Interviewer: The target is a nucleotidyl transferase AbiEii/AbiGii toxin family protein from Bacillota.

Target sequence: MPSHVTTITSFAAEKYPNIFSQKETAVLTIDVERTFWEKLTILHKIANFPEGKTLPARYARHLYDVYNLGNSWVKESAFDRKELLEKDVAFKQKFYYAKGAHYETATLSSIELLPREDVLSALQEDYQAMRNMIYGNIPEFEEILEFLEKLQEEIHGLE

Starting minibinder: GGEEVAMIFLSAMEWHDEEPAETPEEIKKAVEKAKEKFVPIMKKYFTKEEILEELEIIKLVLPVDEEIFPGDKYKKLEIEFGRELIKELKKIFS

Here is the predicted structure of the unmutated complex.
């Protein structure tokens, strides 16, 4: 278990004490920190999506997910576990291959979170379609992109 | 180990997110497809004990996603898919 697990005053355990014991809190932290880094490799794949290929439907989902994780307690927790990015990349290469995922450049210093211009229209349309399935206030697509740019800079600074 | 079992399960959840099932019948079909894709990997690399232990842990984690993504119907569908997948995997590996 990572050292962060043993020192948790976990936000989740404080907020949901009737669901979580100390062991469950440790497991929860591991899963959400891995989810954060996993989602970043997906954004990297989107940023490097092959020219001339149609972006699969519902990929805007991943941008929205990173926006929410990055604006929650999960970001700082995941930043304390930055080695998980390399571990996630190594896992994906070992257990299944995703051609075009550009894992060799999915590092702290080189990861790309912003989609290229040629796929932005498709992602924006996809995002507008998914808004009907989300209640309450959600960010504008441009707000997500601005956040992702700042997050990318933060991650590159983690070294 | 359990860490890698969790990552395979996470991959299955994200695979569902790309073409989410919206009805109970669609969820059942999606779970069967996920079993076809991921069960062989799980059998090849992990023991039944590793898989079952991690599935119990994942079951406890799933509700937290609703709190991070409030009002998100797609996330609710993903969680339902995950719960059904856990149920089916437990049958296979018990």
């Amino acid at each position: 278990m990572p050292s962060h697990v043993t020192t948790i005053t976990s936000f989740a355990a404080e907020k949901y004490p009737n669901i979580f014991s100390q062991k469950e809190t440790a497991v929860l932290t591991i899963d959400v920190e891995r989810t954060f880094w996993e989602k970043l490799t997906i954004l990297h794949k989107i940023a490097n999506f092959p020219e001339g290929k149609t972006l699969p439907a519902r990929y805007a989902r991943h941008l929205y997910d990173v926006y929410n994780l990055g604006n929650s307690w999960v970001k700082e927790s995941a930043f304390d576990r930055k080695e998980l990015l390399e571990k996630d990349v190594a896992f994906k290469q070992k257990f299944y291959y995703a051609k075009g995922a550009h894992y060799e450049t999915a590092t702290l210093s080189s990861i790309e979170l912003l989609p290229r211009e040629d796929v932005l229209s498709a992602l924006q349309e996809d995002y507008q379609a998914m808004r009907n399935m989300i209640y309450g206030n959600i960010p504008e697509f441009e707000e997500i992109l601005e956040f992702l740019e700042k997050l990318q800079e933060e991650i590159h600074g983690l070294e | 180990g359990g860490e890698e079992v969790a990552m395979i399960f996470l991959s299955a959840m994200e695979w569902h997110d790309e073409e989410p099932a919206e009805t109970p019948e669609e969820i059942k079909k999606a779970v069967e497809k996920a079993k076809e894709k991921f069960v062989p990997i799980m059998k090849k690399y992990f023991t039944k004990e590793e898989i079952l232990e991690e599935l119990e842990i994942i079951k406890l984690v799933l509700p937290v996603d609703e709190e991070i993504f409030p009002g998100d119907k797609y996330k609710k569908l993903e969680i339902e898919f995950g719960r059904e997948l856990i149920k089916e995997l437990k049958k296979i590996f018990s």

Designer: Every structure and outcome here is computed, and none rests on a binding measurement.

Interviewer: The first mutant changes a binder loop, Phe69 to Arg and Gly71 to Phe. Phe69 lies against the target's Asp65, Asn68 and Leu69, while Gly71 shares a backbone hydrogen bond with its Tyr135. What happens?

Designer: Predicted binding is unchanged. The binder shifts, Arg69 hydrogen-bonds to the target's Thr35, and Phe71 only grazes Tyr135. Gains and losses may cancel, and the starting design remains the current lead.

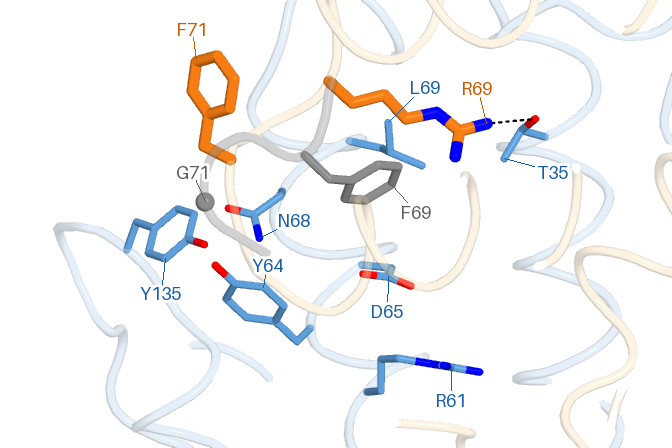
Phe69 to Arg and Gly71 to Phe near the target's Thr35, Asp65 and Tyr135, with old side chains gray, new ones orange and target residues blue. The close-ups each come from a single predicted structure, whose polar contacts are dashed; the text goes by what most predictions agree on, which may be fewer bonds.

Interviewer: What about Ala6 to Phe, in the binder's first helix? The alanine just brushes the target's Asp31.

Designer: The model tolerates it, but it isn't kept. The ring rests on the target's Asp31 and Arg34, while binder Ser11 loses the target's Tyr96, perhaps offsetting that gain.

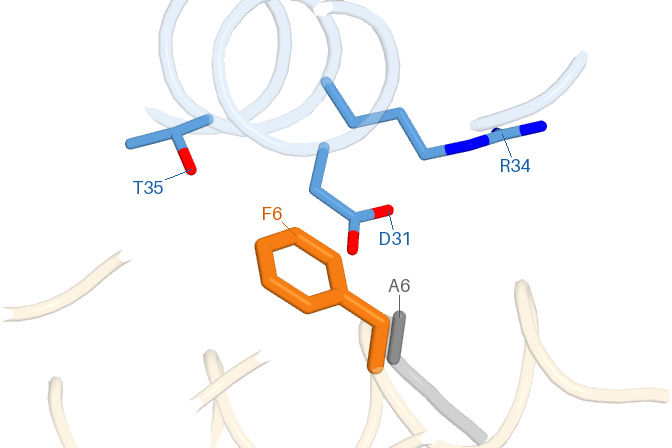
Ala6 to Phe beside the target's Asp31 and Arg34.

Interviewer: And Glu4 to His with Phe69 to Leu? Glu4, in the first helix, hardly reaches the target's Phe91, and Phe69 covers its Asp65, Asn68 and Leu69.

Designer: This mutant is far less likely to bind, by the model, and is dropped. No reliable bound arrangement emerges, so contacts can't explain the loss or single out either replacement.

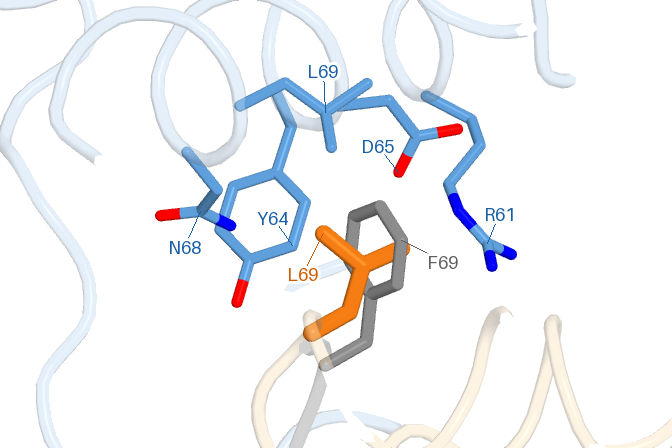
Phe69 to Leu near the target's Asp65, Asn68 and Leu69.

Interviewer: In the binder's fourth helix, take Tyr74 to Phe and Lys75 to Arg. Tyr74 touches the target's Arg58, Met130 and Met133, and Lys75 sits near its similarly charged Lys39 and Arg61.

Designer: The prediction stays level, so the current lead stands. With the binder shifted, Phe74 keeps those partners and adds Arg61, suggesting the hydroxyl is dispensable. Arg75 still faces Arg61's positive charge.

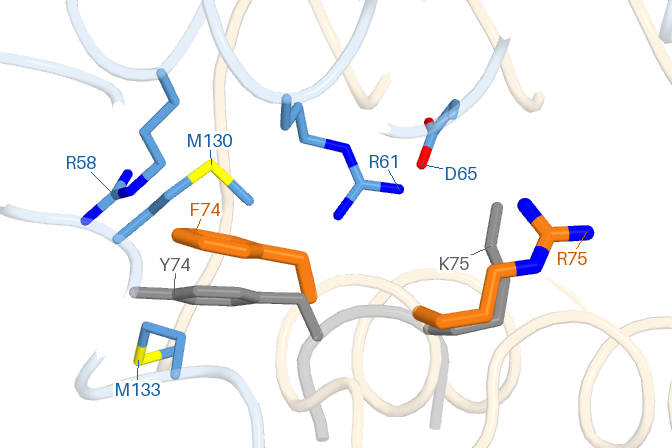
Tyr74 to Phe and Lys75 to Arg near the target's Arg58, Arg61, Met130 and Met133.

Interviewer: Suppose Lys75 to Arg comes with Glu14 to Asp instead. Glu14, in the first helix, contacts the target's Lys39, Ile42 and likewise negative Glu38.

Designer: Predicted binding holds steady, and neither is retained. Asp14 forms a salt bridge with the target's Lys39, and Arg75 with its Asp65. Both still have like-charged neighbours, which may limit the benefit.

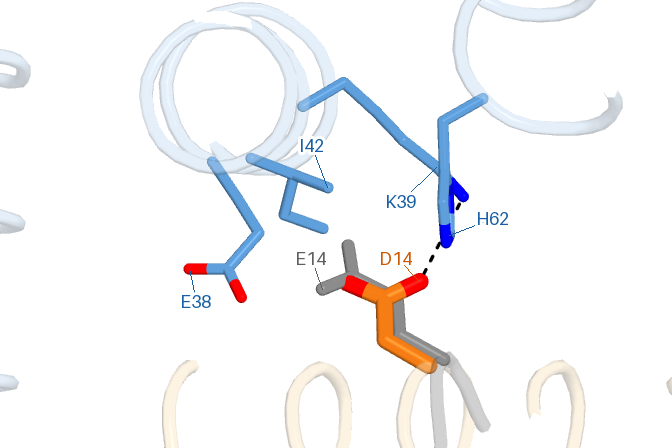
Glu14 to Asp among the target's Glu38, Lys39 and Ile42.

Interviewer: How does Pro20 to Leu fare? This binder loop residue leans on the target's Arg58.

Designer: It is predicted to be tolerated, without displacing the current lead. Leucine touches the same arginine, so either nonpolar side chain seems adequate.

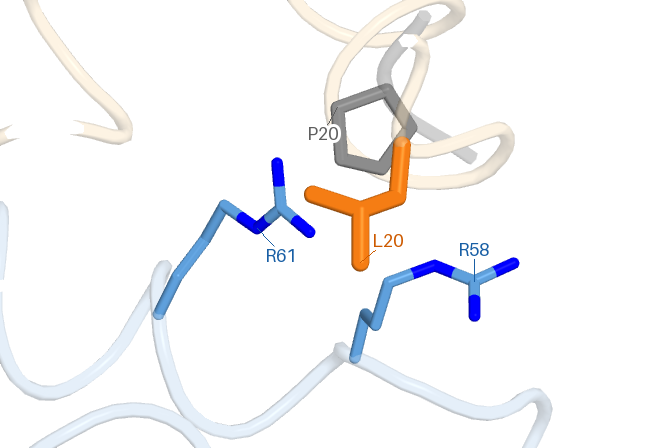
Pro20 to Leu beside the target's Arg58.

Interviewer: Now Glu3 to Asp in the first helix, with Glu22 to Ser in a loop. These glutamates form salt bridges with the target's Arg34 and Arg58, respectively.

Designer: There is no real change in predicted binding, and the pair is set aside. Neither new residue keeps a stable target contact, so those bridges apparently contribute little here.

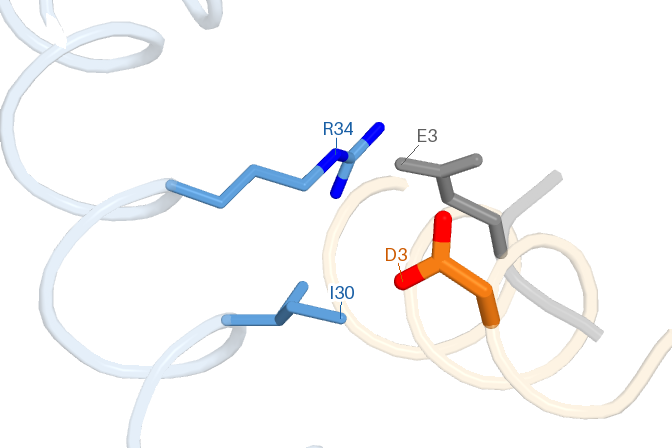
Glu3 to Asp near the target's Ile30 and Arg34.

Interviewer: What about Ser11 to Leu? This first-helix serine touches the target's Tyr96 and hydrogen-bonds to it.

Designer: Predicted binding is greatly improved, making this the current lead. Leu11 nestles against the target's Phe91, Lys92 and Tyr96. Burying a larger nonpolar side chain against aromatic rings and lysine's hydrocarbon stem probably outweighs the lost hydrogen bond. Binder Lys37 also picks up a hydrogen bond to Tyr96.

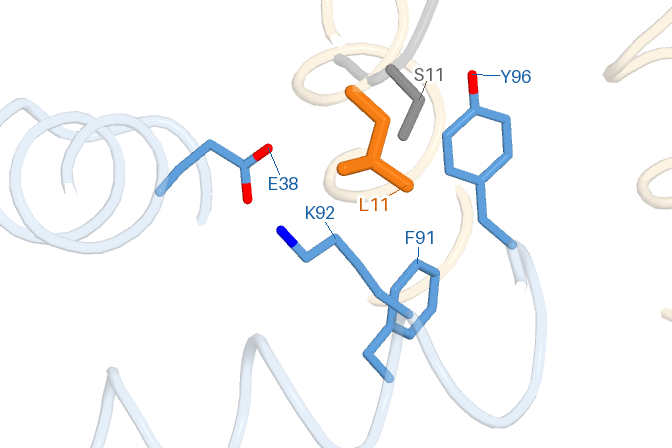
Ser11 to Leu among the target's Phe91, Lys92 and Tyr96.

Interviewer: On that background comes Ala6 to Phe with Pro63 to Asp. Ala6 now touches the target's Thr29 and Ile30, while Pro63, in the third helix, has no consistent partner.

Designer: The pair is predicted to be advantageous and is carried forward. Phe6 lies on the target's Asp31 and Arg34, and Asp63 grazes its Phe11. The binder shifts, bringing its Ile8 and Leu11 onto the target's Phe95. Removing proline may steady the helix, and Phe6 alone made no difference earlier, but the background has changed, so credit remains uncertain.

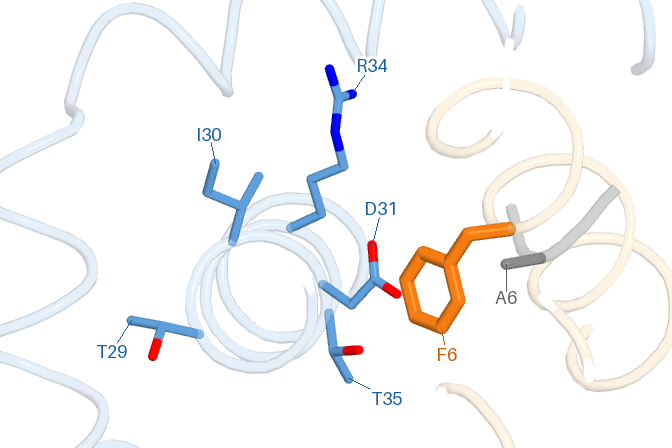
Ala6 to Phe near the target's Thr29, Ile30, Asp31 and Arg34.

Interviewer: And Leu10 to Gln with Tyr74 to Trp? Leu10, in the first helix, presses on the target's Glu38, and Tyr74 on its Arg58, Met130 and Met133.

Designer: Predicted binding is reduced, so both are discarded. Trp74 keeps those partners, adds the target's Arg61 and hydrogen-bonds to the backbone of Met130. Gln10 only skims the target's Thr35 and Glu38. Lost nonpolar packing is a plausible cause, though the bulkier tryptophan could also be responsible.

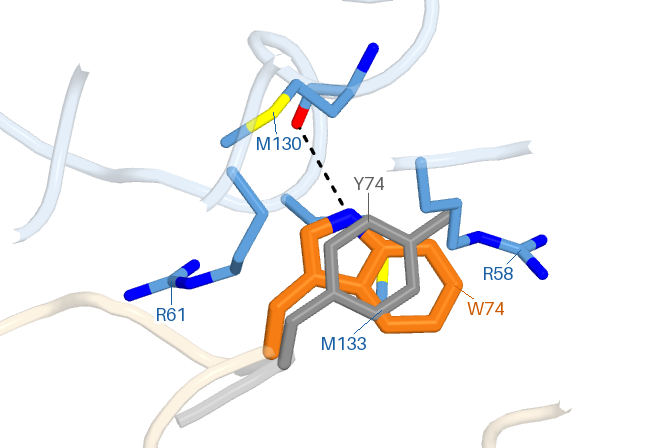
Tyr74 to Trp near the target's Arg58, Arg61, Met130 and Met133.

Interviewer: In the binder's second helix, Tyr45 rests on the target's Phe95. What does Tyr45 to Arg do?

Designer: It leaves predicted binding about where it was and isn't adopted. Arg45 still reaches Phe95, though near the target's positive Lys94, while binder Ile8 and Ile41 lose Phe95. The contacts don't explain why that costs so little.

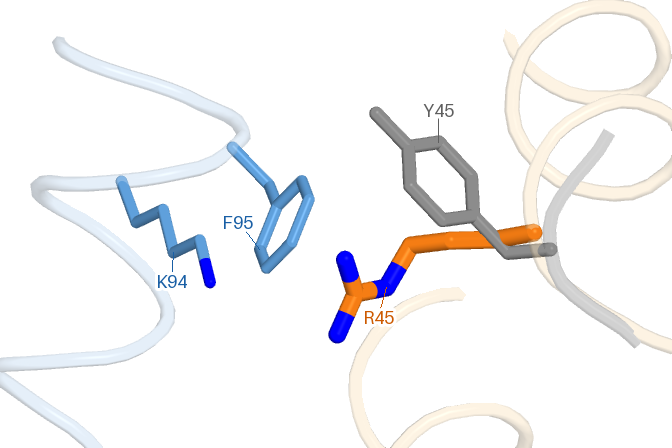
Tyr45 to Arg beside the target's Lys94 and Phe95.

Interviewer: Consider Asp17 to Asn with Lys28 to Glu. Asp17, in the first helix, touches the target's His62, and Lys28, in the second, makes no lasting contact.

Designer: By the model, this mutant is more likely to bind, and it becomes the current lead. Asn17 scarcely meets His62 and Glu28 has no steady partner, although the backbone of binder Trp15 gains a hydrogen bond to the target's Tyr96. The effect may be indirect, and neither replacement can be credited alone.

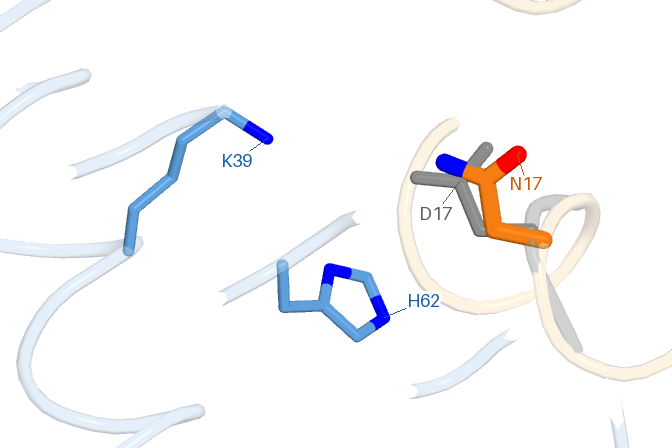
Asp17 to Asn near the target's Lys39 and His62.

Interviewer: What of the binder's Asp65 to Leu and Phe69 to His? Its Asp65, in the third helix, has no regular partner, while Phe69 touches the target's Tyr64, Asp65, Asn68 and Leu69.

Designer: Predicted binding improves, and both join the current lead. Leu65 settles on the target's Thr35, and His69 contacts its Asp65 and hydrogen-bonds to its Asn68. Binder Val64 also reaches the target's Trp73. Extra nonpolar packing and a polar ring facing polar neighbours could each help, but their shares can't be separated.

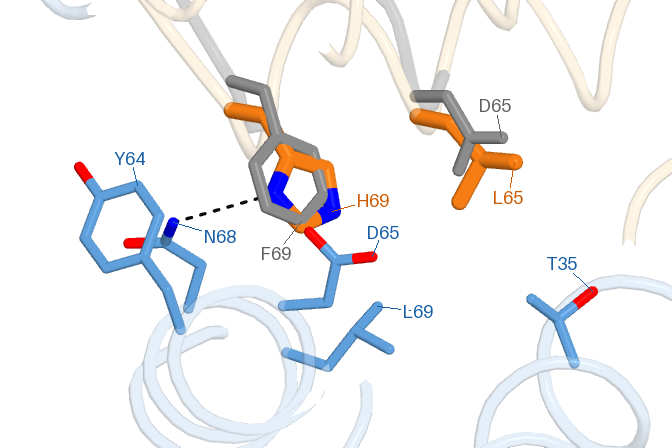
Asp65 to Leu and Phe69 to His near the target's Thr35, Asp65 and Asn68.

Interviewer: Back in the first helix, take Glu3 to Asp and Ile8 to Lys. Glu3 bridges to the target's Arg34, and Ile8 lies against its Phe91 and Phe95.

Designer: The model finds this severely damaging, so the current lead stays. Asp3 keeps the bridge and Lys8 still touches both rings, but binder Trp15 loses its hydrogen bond to the target's Tyr96. Since Asp3 was tolerated in an earlier pairing, I suspect the charge placed on an aromatic patch, though Lys8 never appears alone.

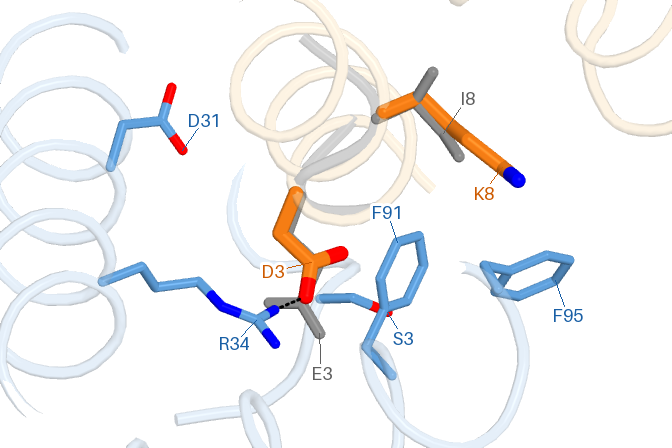
Glu3 to Asp and Ile8 to Lys near the target's Arg34, Phe91 and Phe95.

Interviewer: And Phe6 to Val with Glu54 to Gln? Phe6 covers the target's Asp31 and Arg34, while Glu54, in the third helix, sits near that same negative Asp31.

Designer: Predicted binding is essentially unchanged, and neither is kept. Val6 touches only Asp31, and Gln54 brushes the target's Val27 and Asp31. Eased repulsion may balance lost packing, or neither may matter much.

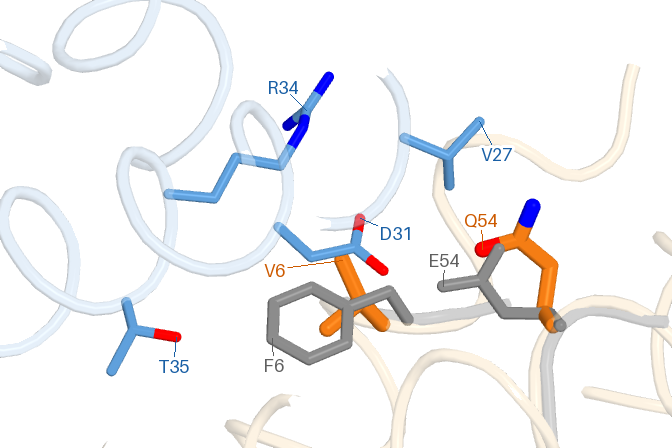
Phe6 to Val and Glu54 to Gln near the target's Val27, Asp31 and Arg34.

Interviewer: Which design comes out best overall?

Designer: The current lead, whose predicted binding is greatly improved over the start. It carries Ala6 to Phe, Ser11 to Leu, Asp17 to Asn, Lys28 to Glu, Pro63 to Asp, Asp65 to Leu and Phe69 to His.

Its sequence is: GGEEVFMIFLLAMEWHNEEPAETPEEIEKAVEKAKEKFVPIMKKYFTKEEILEELEIIKLVLDVLEEIHPGDKYKKLEIEFGRELIKELKKIFS

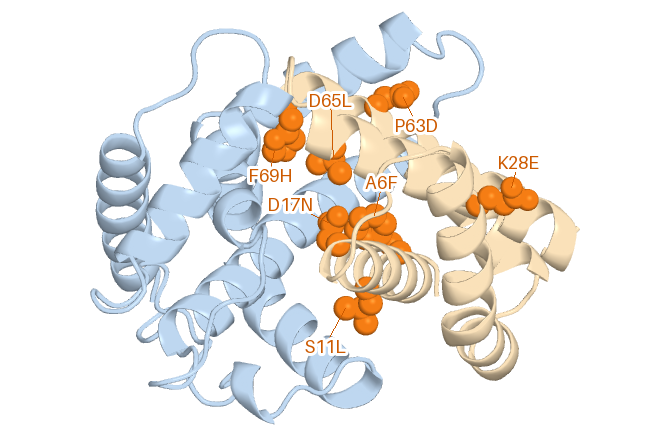
The whole final complex, with the target pale blue, the binder pale orange and side chains that differ from the start as orange spheres.

Interviewer: So what does this target want from a binder?

Designer: Most clearly, the predictions favor nonpolar side chains against the target's Phe91, Phe95 and Tyr96. Leucine at binder position 11 is the only replacement that helps on its own, with Met7 and Ile8 lying alongside it.

The best model also has binder Leu10 and Leu65 on the target's Thr35, and third-helix Ile57, Leu60, Val61 and Val64 along the surface around its Leu28 and Val32. Binder His69 offers a hydrogen bond to the target's Asn68, and an aromatic ring at binder position 74 meets its Met130 and Met133. Binder positions 6, 20 and 45 appear more forgiving, and adding or removing salt bridges often changes little.

The predictions argue against a charge at binder position 8, a polar residue at 10, and His4 combined with Leu69, though each warning comes from paired replacements.